Researcher: The target is phosphate propanoyltransferase from Thermotoga maritima: MITDGIMHKVREVYQLLRKEPGIIVGVSNRHVHLSREDLETLFGEGYELTPVKELRQPGQYAAKETVTIVGPKGAIENVRVLGPVRKETQVEISRTDAFRLGVRPPVRDSGDLEGTPGIVIIGPNGILVKEKGVIIAKRHIHMHPKDAEYYGVKDKDIVKVIVESGDRRLIFDDVLIRVREDFALEFHVDTDEANAAMLNTGDLVYIVEF

The starting design is a 75-residue minibinder: MTQKEKEKLAERIFEENFGYYGPSLSYEELVELWGLEMDGEELTEENVRRKFVEKYVRLYRKHYEKFRRIKNGLN

Predicted complex (target, then binder):
Amino acid sequence: MITDGIMHKVREVYQLLRKEPGIIVGVSNRHVHLSREDLETLFGEGYELTPVKELRQPGQYAAKETVTIVGPKGAIENVRVLGPVRKETQVEISRTDAFRLGVRPPVRDSGDLEGTPGIVIIGPNGILVKEKGVIIAKRHIHMHPKDAEYYGVKDKDIVKVIVESGDRRLIFDDVLIRVREDFALEFHVDTDEANAAMLNTGDLVYIVEF
Amino acid sequence: MTQKEKEKLAERIFEENFGYYGPSLSYEELVELWGLEMDGEELTEENVRRKFVEKYVRLYRKHYEKFRRIKNGLN
């Protein structure tokens, strides 16, 4: 009788339970989205962001522009502005960043800003005292409706994702599925989550069902 | 910005943060959250406010006035 380790068998089962193909990871560093009004306060009336890199999500880009954010305990300089402008200014940080700044933002889906803390934002032409808008982003998978059909999931489903690409294998539970016509397939995590799993942008991860 | 204007800004920032966190946190927890050095003073609203304002003015000065000479954007 040959006895395999139970842990070897569990890992082999995960390989069998993962859904193909893999999903590309996007690691989201701290960044801000600005309303038109806030952009103009920080950078000047009539200012337009300068795109320097297209993001995987259609129509979104990293801008040349950066801001400084200042919390009660500390500050972070050179925070990337993402475009295009949105209806509301959103400051998206990791929990590690929150400790540096002296804030306690909740974990939220993008755009869910009511009841969140604020922060001071400094631009080259002005400052803003925001009374809300600081979040830690909930980890999620962007999907086009055809992607969702393929994987057998729907908007707002919660799934598990296995990371096997680095030296720190793990399973993320509580991964939110987000389905929209203007989304491209991508798994988004923040830098704390990426570092826990040693993930880089462009790595592949897999939905697993169990 | 004059010193007095910076202190007025810092007071406003204290009010926003105290309004948001104060209902849920003790003064000890606020001091820990904001990294305030109380130097043995009692944890009263007055003392916490004063230390917050002093620290925030230093943070503002460090990151706004000294960095890249952003003075042109403030005038």
């Amino acid at each position: 009788m040959i006895t395999d380790g139970i842990m070897h068998k569990v890992r082999e089962v995960y390989q069998l339970l993962r859904k193909e193909p893999g999903i590309i990871v996007g690691v989201s560093n701290r960044h801000v989205h600005l309303s038109r009004e806030d952009l103009e306060t920080l950078f000047g009336e009539g200012y337009e962001l300068t795109p320097v890199k297209e993001l995987r999500q259609p129509g979104q880009y990293a801008a040349k522009e950066t801001v400084t954010i200042v919390g009660p305990k500390g500050a972070i300089e050179n925070v990337r502005v993402l475009g295009p402008v949105r209806k509301e200014t959103q400051v998206e940080i990791s929990r590690t960043d929150a400790f540096r700044l002296g804030v306690r933002p909740p974990v939220r889906d993008s755009g869910d800003l009511e009841g969140t803390p604020g922060i001071v934002i400094i631009g080259p032409n002005g400052i803003l005292v925001k009374e809300k808008g600081v979040i830690i982003a909930k980890r999620h998978i962007h999907m086009h409706p055809k992607d969702a059909e393929y994987y057998g999931v729907k908007d707002k489903d919660i799934v598990k994702v296995i990371v096997e690409s680095g030296d720190r294998r793990l399973i993320f539970d509580d991964v939110l599925i987000r389905v929209r016509e203007d989304f491209a397939l991508e798994f988004h995590v923040d830098t704390d989550e990426a570092n826990a799993a040693m993930l880089n942008t462009g790595d592949l991860v897999y939905i697993v069902e169990f | 910005m004059t010193q007095k204007e910076k202190e007025k800004l810092a007071e406003r920032i204290f009010e926003e943060n105290f309004g948001y966190y104060g209902p849920s946190l003790s003064y000890e927890e606020l001091v820990e959250l904001w990294g305030l050095e109380m130097d043995g003073e009692e944890l009263t609203e007055e003392n916490v406010r004063r230390k917050f304002v002093e620290k925030y003015v230093r943070l503002y000065r460090k990151h706004y006035e000294k960095f890249r000479r952003i003075k042109n954007g403030l005038n």

How does it sit?

Modeller: All structures and binding effects here are computed predictions, not measurements. Binder helix 1 rests L9, R12 and I13 on target strands, while its Y20 and Y21 reach the loops around target P117 and R104. Binder W34 and F52 meet target P72, and the rest of helix 3 runs along that loop and the neighbouring strands.

Researcher: With Y20→K, would the binder hold the target more firmly?

Modeller: No, it is predicted to hold less firmly. The tyrosine lies against target G115, T116 and P117 and hydrogen-bonds to the G115 backbone. Lysine bonds to the backbones of G115 and T116 but gives up that packing, and binder L9, I13 and E16 lose contacts too. Polar links gained here and elsewhere apparently do not compensate. The start remains the working design.

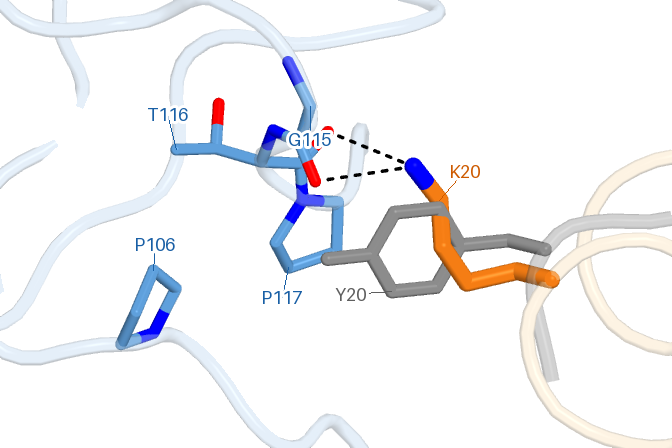
Y20→K, with the old side chain gray, the new one orange, and target P106, G115, T116 and P117 blue. The close-ups each come from a single predicted structure, whose polar contacts are dashed; the text follows the consensus of the predictions, so the two can differ.

Researcher: Does the H63→Y variant hold on as well as before?

Modeller: Yes, about as well in the model. Both rings touch target T68, A75 and E77 from helix 3, but only histidine hydrogen-bonds to E77, which suggests that bond is dispensable. The mutation is not kept.

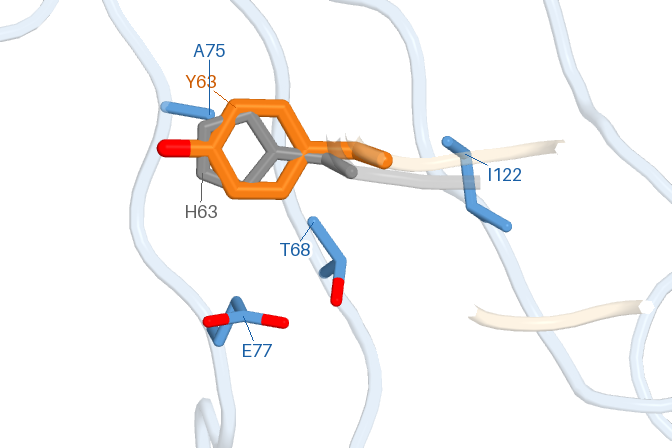
H63→Y beside target T68, A75, E77 and I122.

Researcher: Is binding lost with H63→E?

Modeller: No, predicted binding is preserved. Glutamate covers the same patch plus target V70, though it trades the hydrogen bond for a negative charge near the negative target E77. The position seems tolerant of quite different chemistry. The working design keeps H63.

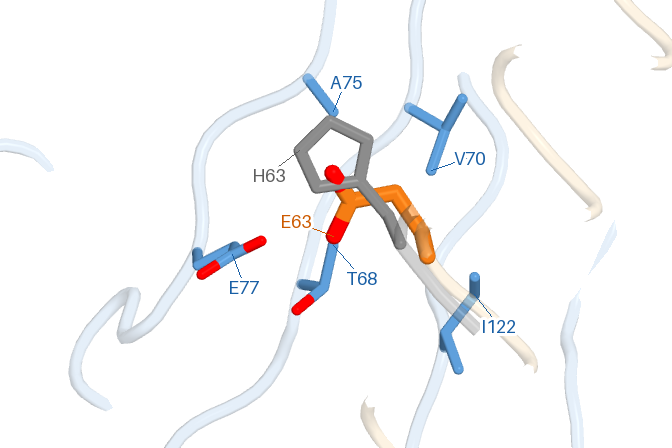
H63→E beside target T68, V70, A75, E77 and I122.

Researcher: True or false: N17→D would cost some binding.

Modeller: True, and the predicted loss is large. Either side chain only grazes target P72 from helix 1, so the contacts do not explain it. Aspartate adds a charge and lacks asparagine's hydrogen-bond donor, which may be costly in a partly enclosed spot. N17 stays.

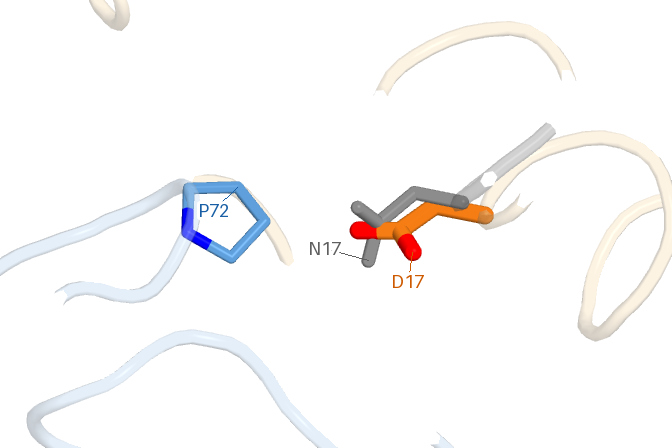
N17→D near target P72.

Researcher: Would Y56→Q give a firmer hold?

Modeller: Yes, the computed hold is firmer. On helix 3, tyrosine leans on target V70 and G71, whereas glutamine hydrogen-bonds to the backbone of target G71 and P72. Its amide plausibly suits a loop whose backbone groups are free to take partners. Binder R12 also gains a salt bridge to target E131, and binder L59 reaches target V70. This step becomes the working design.

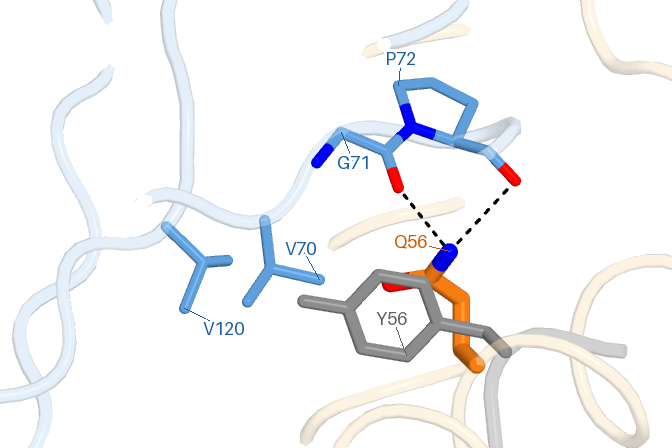
Y56→Q with target V70, G71, P72 and V120.

Researcher: Does that design hold on as well with G35→E?

Modeller: No, it is expected to hold far less well. The glycine sits in a binder loop and hardly meets target K73, and the variant cannot be placed reliably on the target. Glycine allows backbone angles that other residues resist, so the loop's shape may depend on it. G35 is retained.

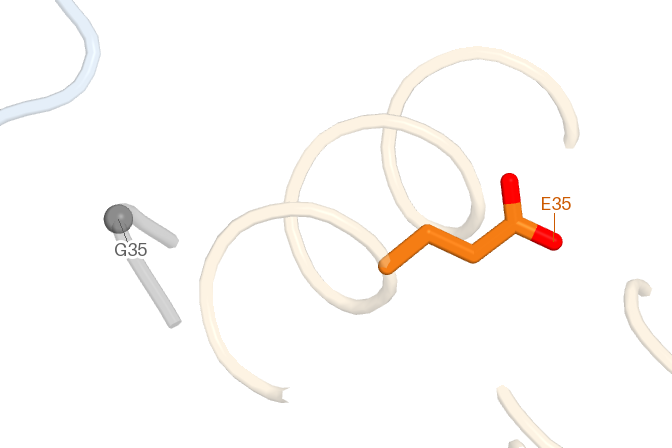
G35→E, with the previous binder overlaid on the variant's pose.

Researcher: Is binding lost with Y20→M?

Modeller: No, modelled binding is preserved. Methionine keeps the contact with target P117 but drops those with G115 and T116, including the hydrogen bond. Nonpolar contact with the proline may be enough for an uncharged side chain here. Y20 stays.

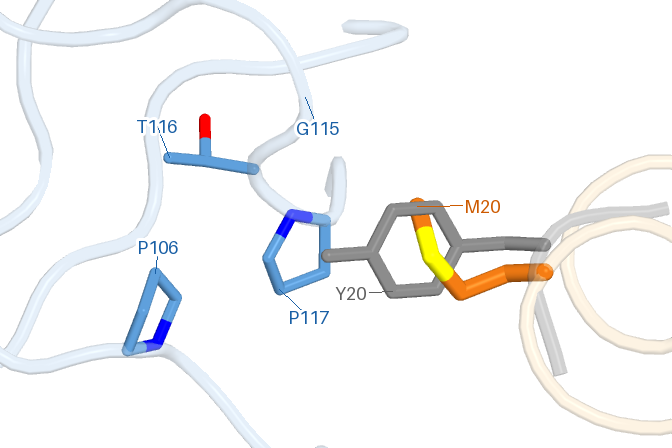
Y20→M beside target P106, G115, T116 and P117.

Researcher: True or false: R12→E, H63→K and Y64→Q together would cost some binding.

Modeller: True, predicted binding falls sharply, and no dependable pose emerges. Beforehand, binder R12 pairs with target E131, binder H63 bonds to target E77, and binder Y64 covers target I122. Charge repulsion near E131 or lost cover over I122 could hurt, but this step cannot assign blame to any one mutation. None is carried forward.

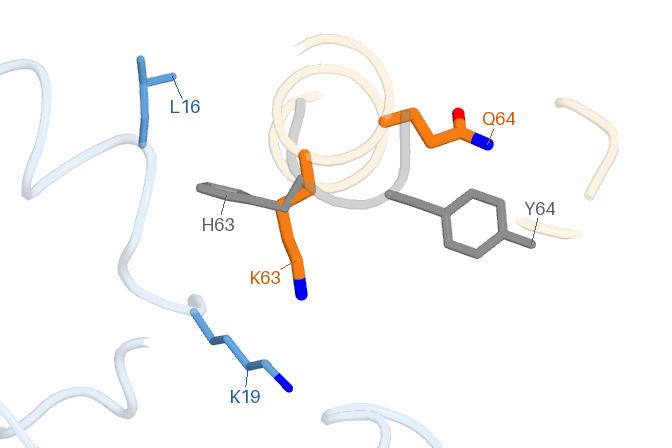
H63→K and Y64→Q with target L16 and K19, the previous binder overlaid on the variant's pose.

Researcher: With Q56 in place, would Y20→K make the hold firmer?

Modeller: No, the predicted hold is again weaker. Lysine bonds to the backbones of target G115 and T116 and this time touches P117 too, so missing the proline cannot be the whole explanation. Binder L9, E16 and Y21 lose contacts, perhaps reflecting a less snug helix 1. The working design is unchanged.

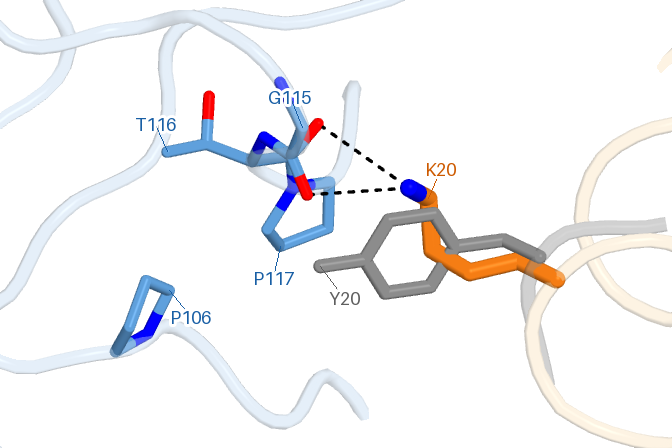
Y20→K near target P106, G115, T116 and P117.

Researcher: Does the Y60→L variant hold on as well as before?

Modeller: Yes, and slightly better by prediction. In the working design this helix 3 tyrosine presses on target V70 and V120, while leucine only brushes target I127. Binder L33 regains contact with target V103, but binder R12 loses its salt bridge. The smaller side chain may ease crowding, though the contacts offer no clear reason. L60 is carried forward.

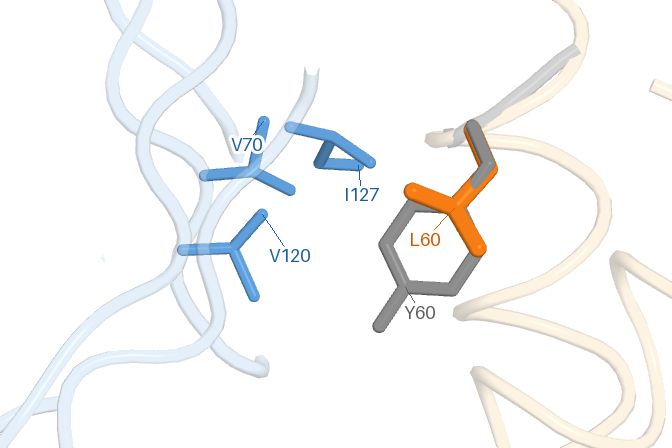
Y60→L with target V70, V120 and I127.

Researcher: Is binding lost with R12→K, E16→V and F67→M together?

Modeller: No, a little is gained in the model. Lysine makes less contact with target V129 than arginine does. Valine still touches target E131 but removes a negative charge beside it. On helix 3, methionine keeps phenylalanine's contacts with target I122, G123 and P124 while releasing V67 and T68. Relief of repulsion is plausible, but no mutation can be credited alone. All three join the working design.

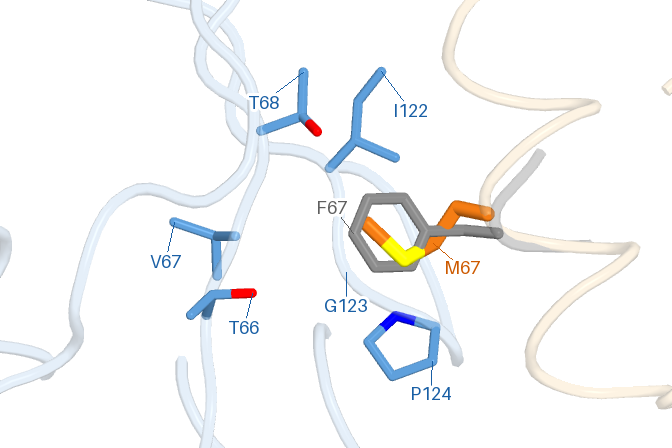
F67→M among target T66, V67, T68, I122, G123 and P124.

Researcher: True or false: I13→A would cost some binding.

Modeller: False; computed binding is retained. Isoleucine sits against target V120 and V129, which alanine scarcely reaches, and binder Q56 also loses its bond to target G71. Binder M67 picks up target V67, but the contacts leave it unclear why the losses matter so little. I13 stays.

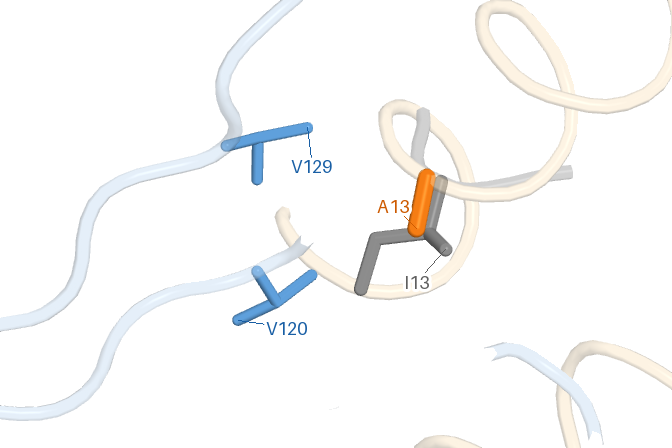
I13→A facing target V120 and V129.

Researcher: Would Y20→K give the current working design a firmer hold?

Modeller: No, it is predicted to hold about as firmly as before. Lysine again replaces tyrosine's broad packing with backbone bonds to target G115 and T116 and a contact with P117. Since the same contacts accompany a loss in an earlier step, its cost seems to depend on the rest of the binder. The mutation is not kept.

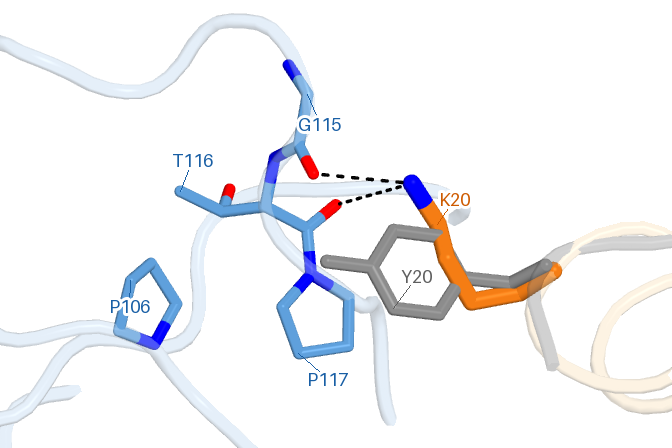
Y20→K alongside target P106, G115, T116 and P117.

Researcher: Does the M67→I variant hold on as well?

Modeller: Yes, about as well in the prediction. Isoleucine keeps the contacts with target I122 and P124 and lets go of G123, suggesting that either nonpolar side chain covers this patch adequately. M67 remains.

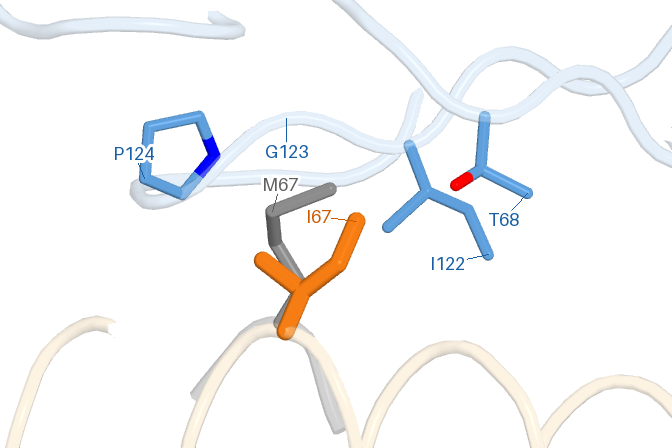
M67→I beside target T68, I122, G123 and P124.

Researcher: Which design ranks best overall?

Modeller: The one carrying R12→K, E16→V, Y56→Q, Y60→L and F67→M. It is predicted to bind far better than the start, and its interface is modelled with confidence.

Its sequence is: MTQKEKEKLAEKIFEVNFGYYGPSLSYEELVELWGLEMDGEELTEENVRRKFVEKQVRLLRKHYEKMRRIKNGLN

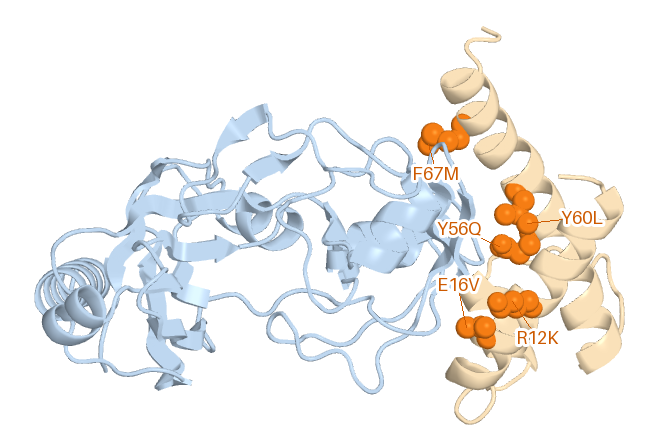
The whole final complex, with the target pale blue, the binder pale orange, and side chains that differ from the start as orange spheres.

Researcher: What does this target want from a binder?

Modeller: The predictions favor glutamine at binder position 56, bonding to the backbone of target G71 and P72, with binder W34, F52, K55 and L59 gathered around that loop. They favor nonpolar cover over the target's strands and P124, supplied by binder L9, I13, Y64 and methionine or isoleucine at 67, although 13 tolerates alanine. Leucine slightly outdoes tyrosine at binder position 60.

Binder Y21 and L33 cover target V103 and R104, though neither is varied. At binder position 20, tyrosine or methionine against target P117 looks safer than lysine, while 63 accepts histidine, tyrosine or glutamate. An uncharged residue at 16, beside target E131, may help, but that evidence comes from a combined step.

The predictions argue against N17→D, G35→E and the combination of R12→E, H63→K and Y64→Q. Binder N17 and G35 look worth keeping even though they make little direct contact with the target.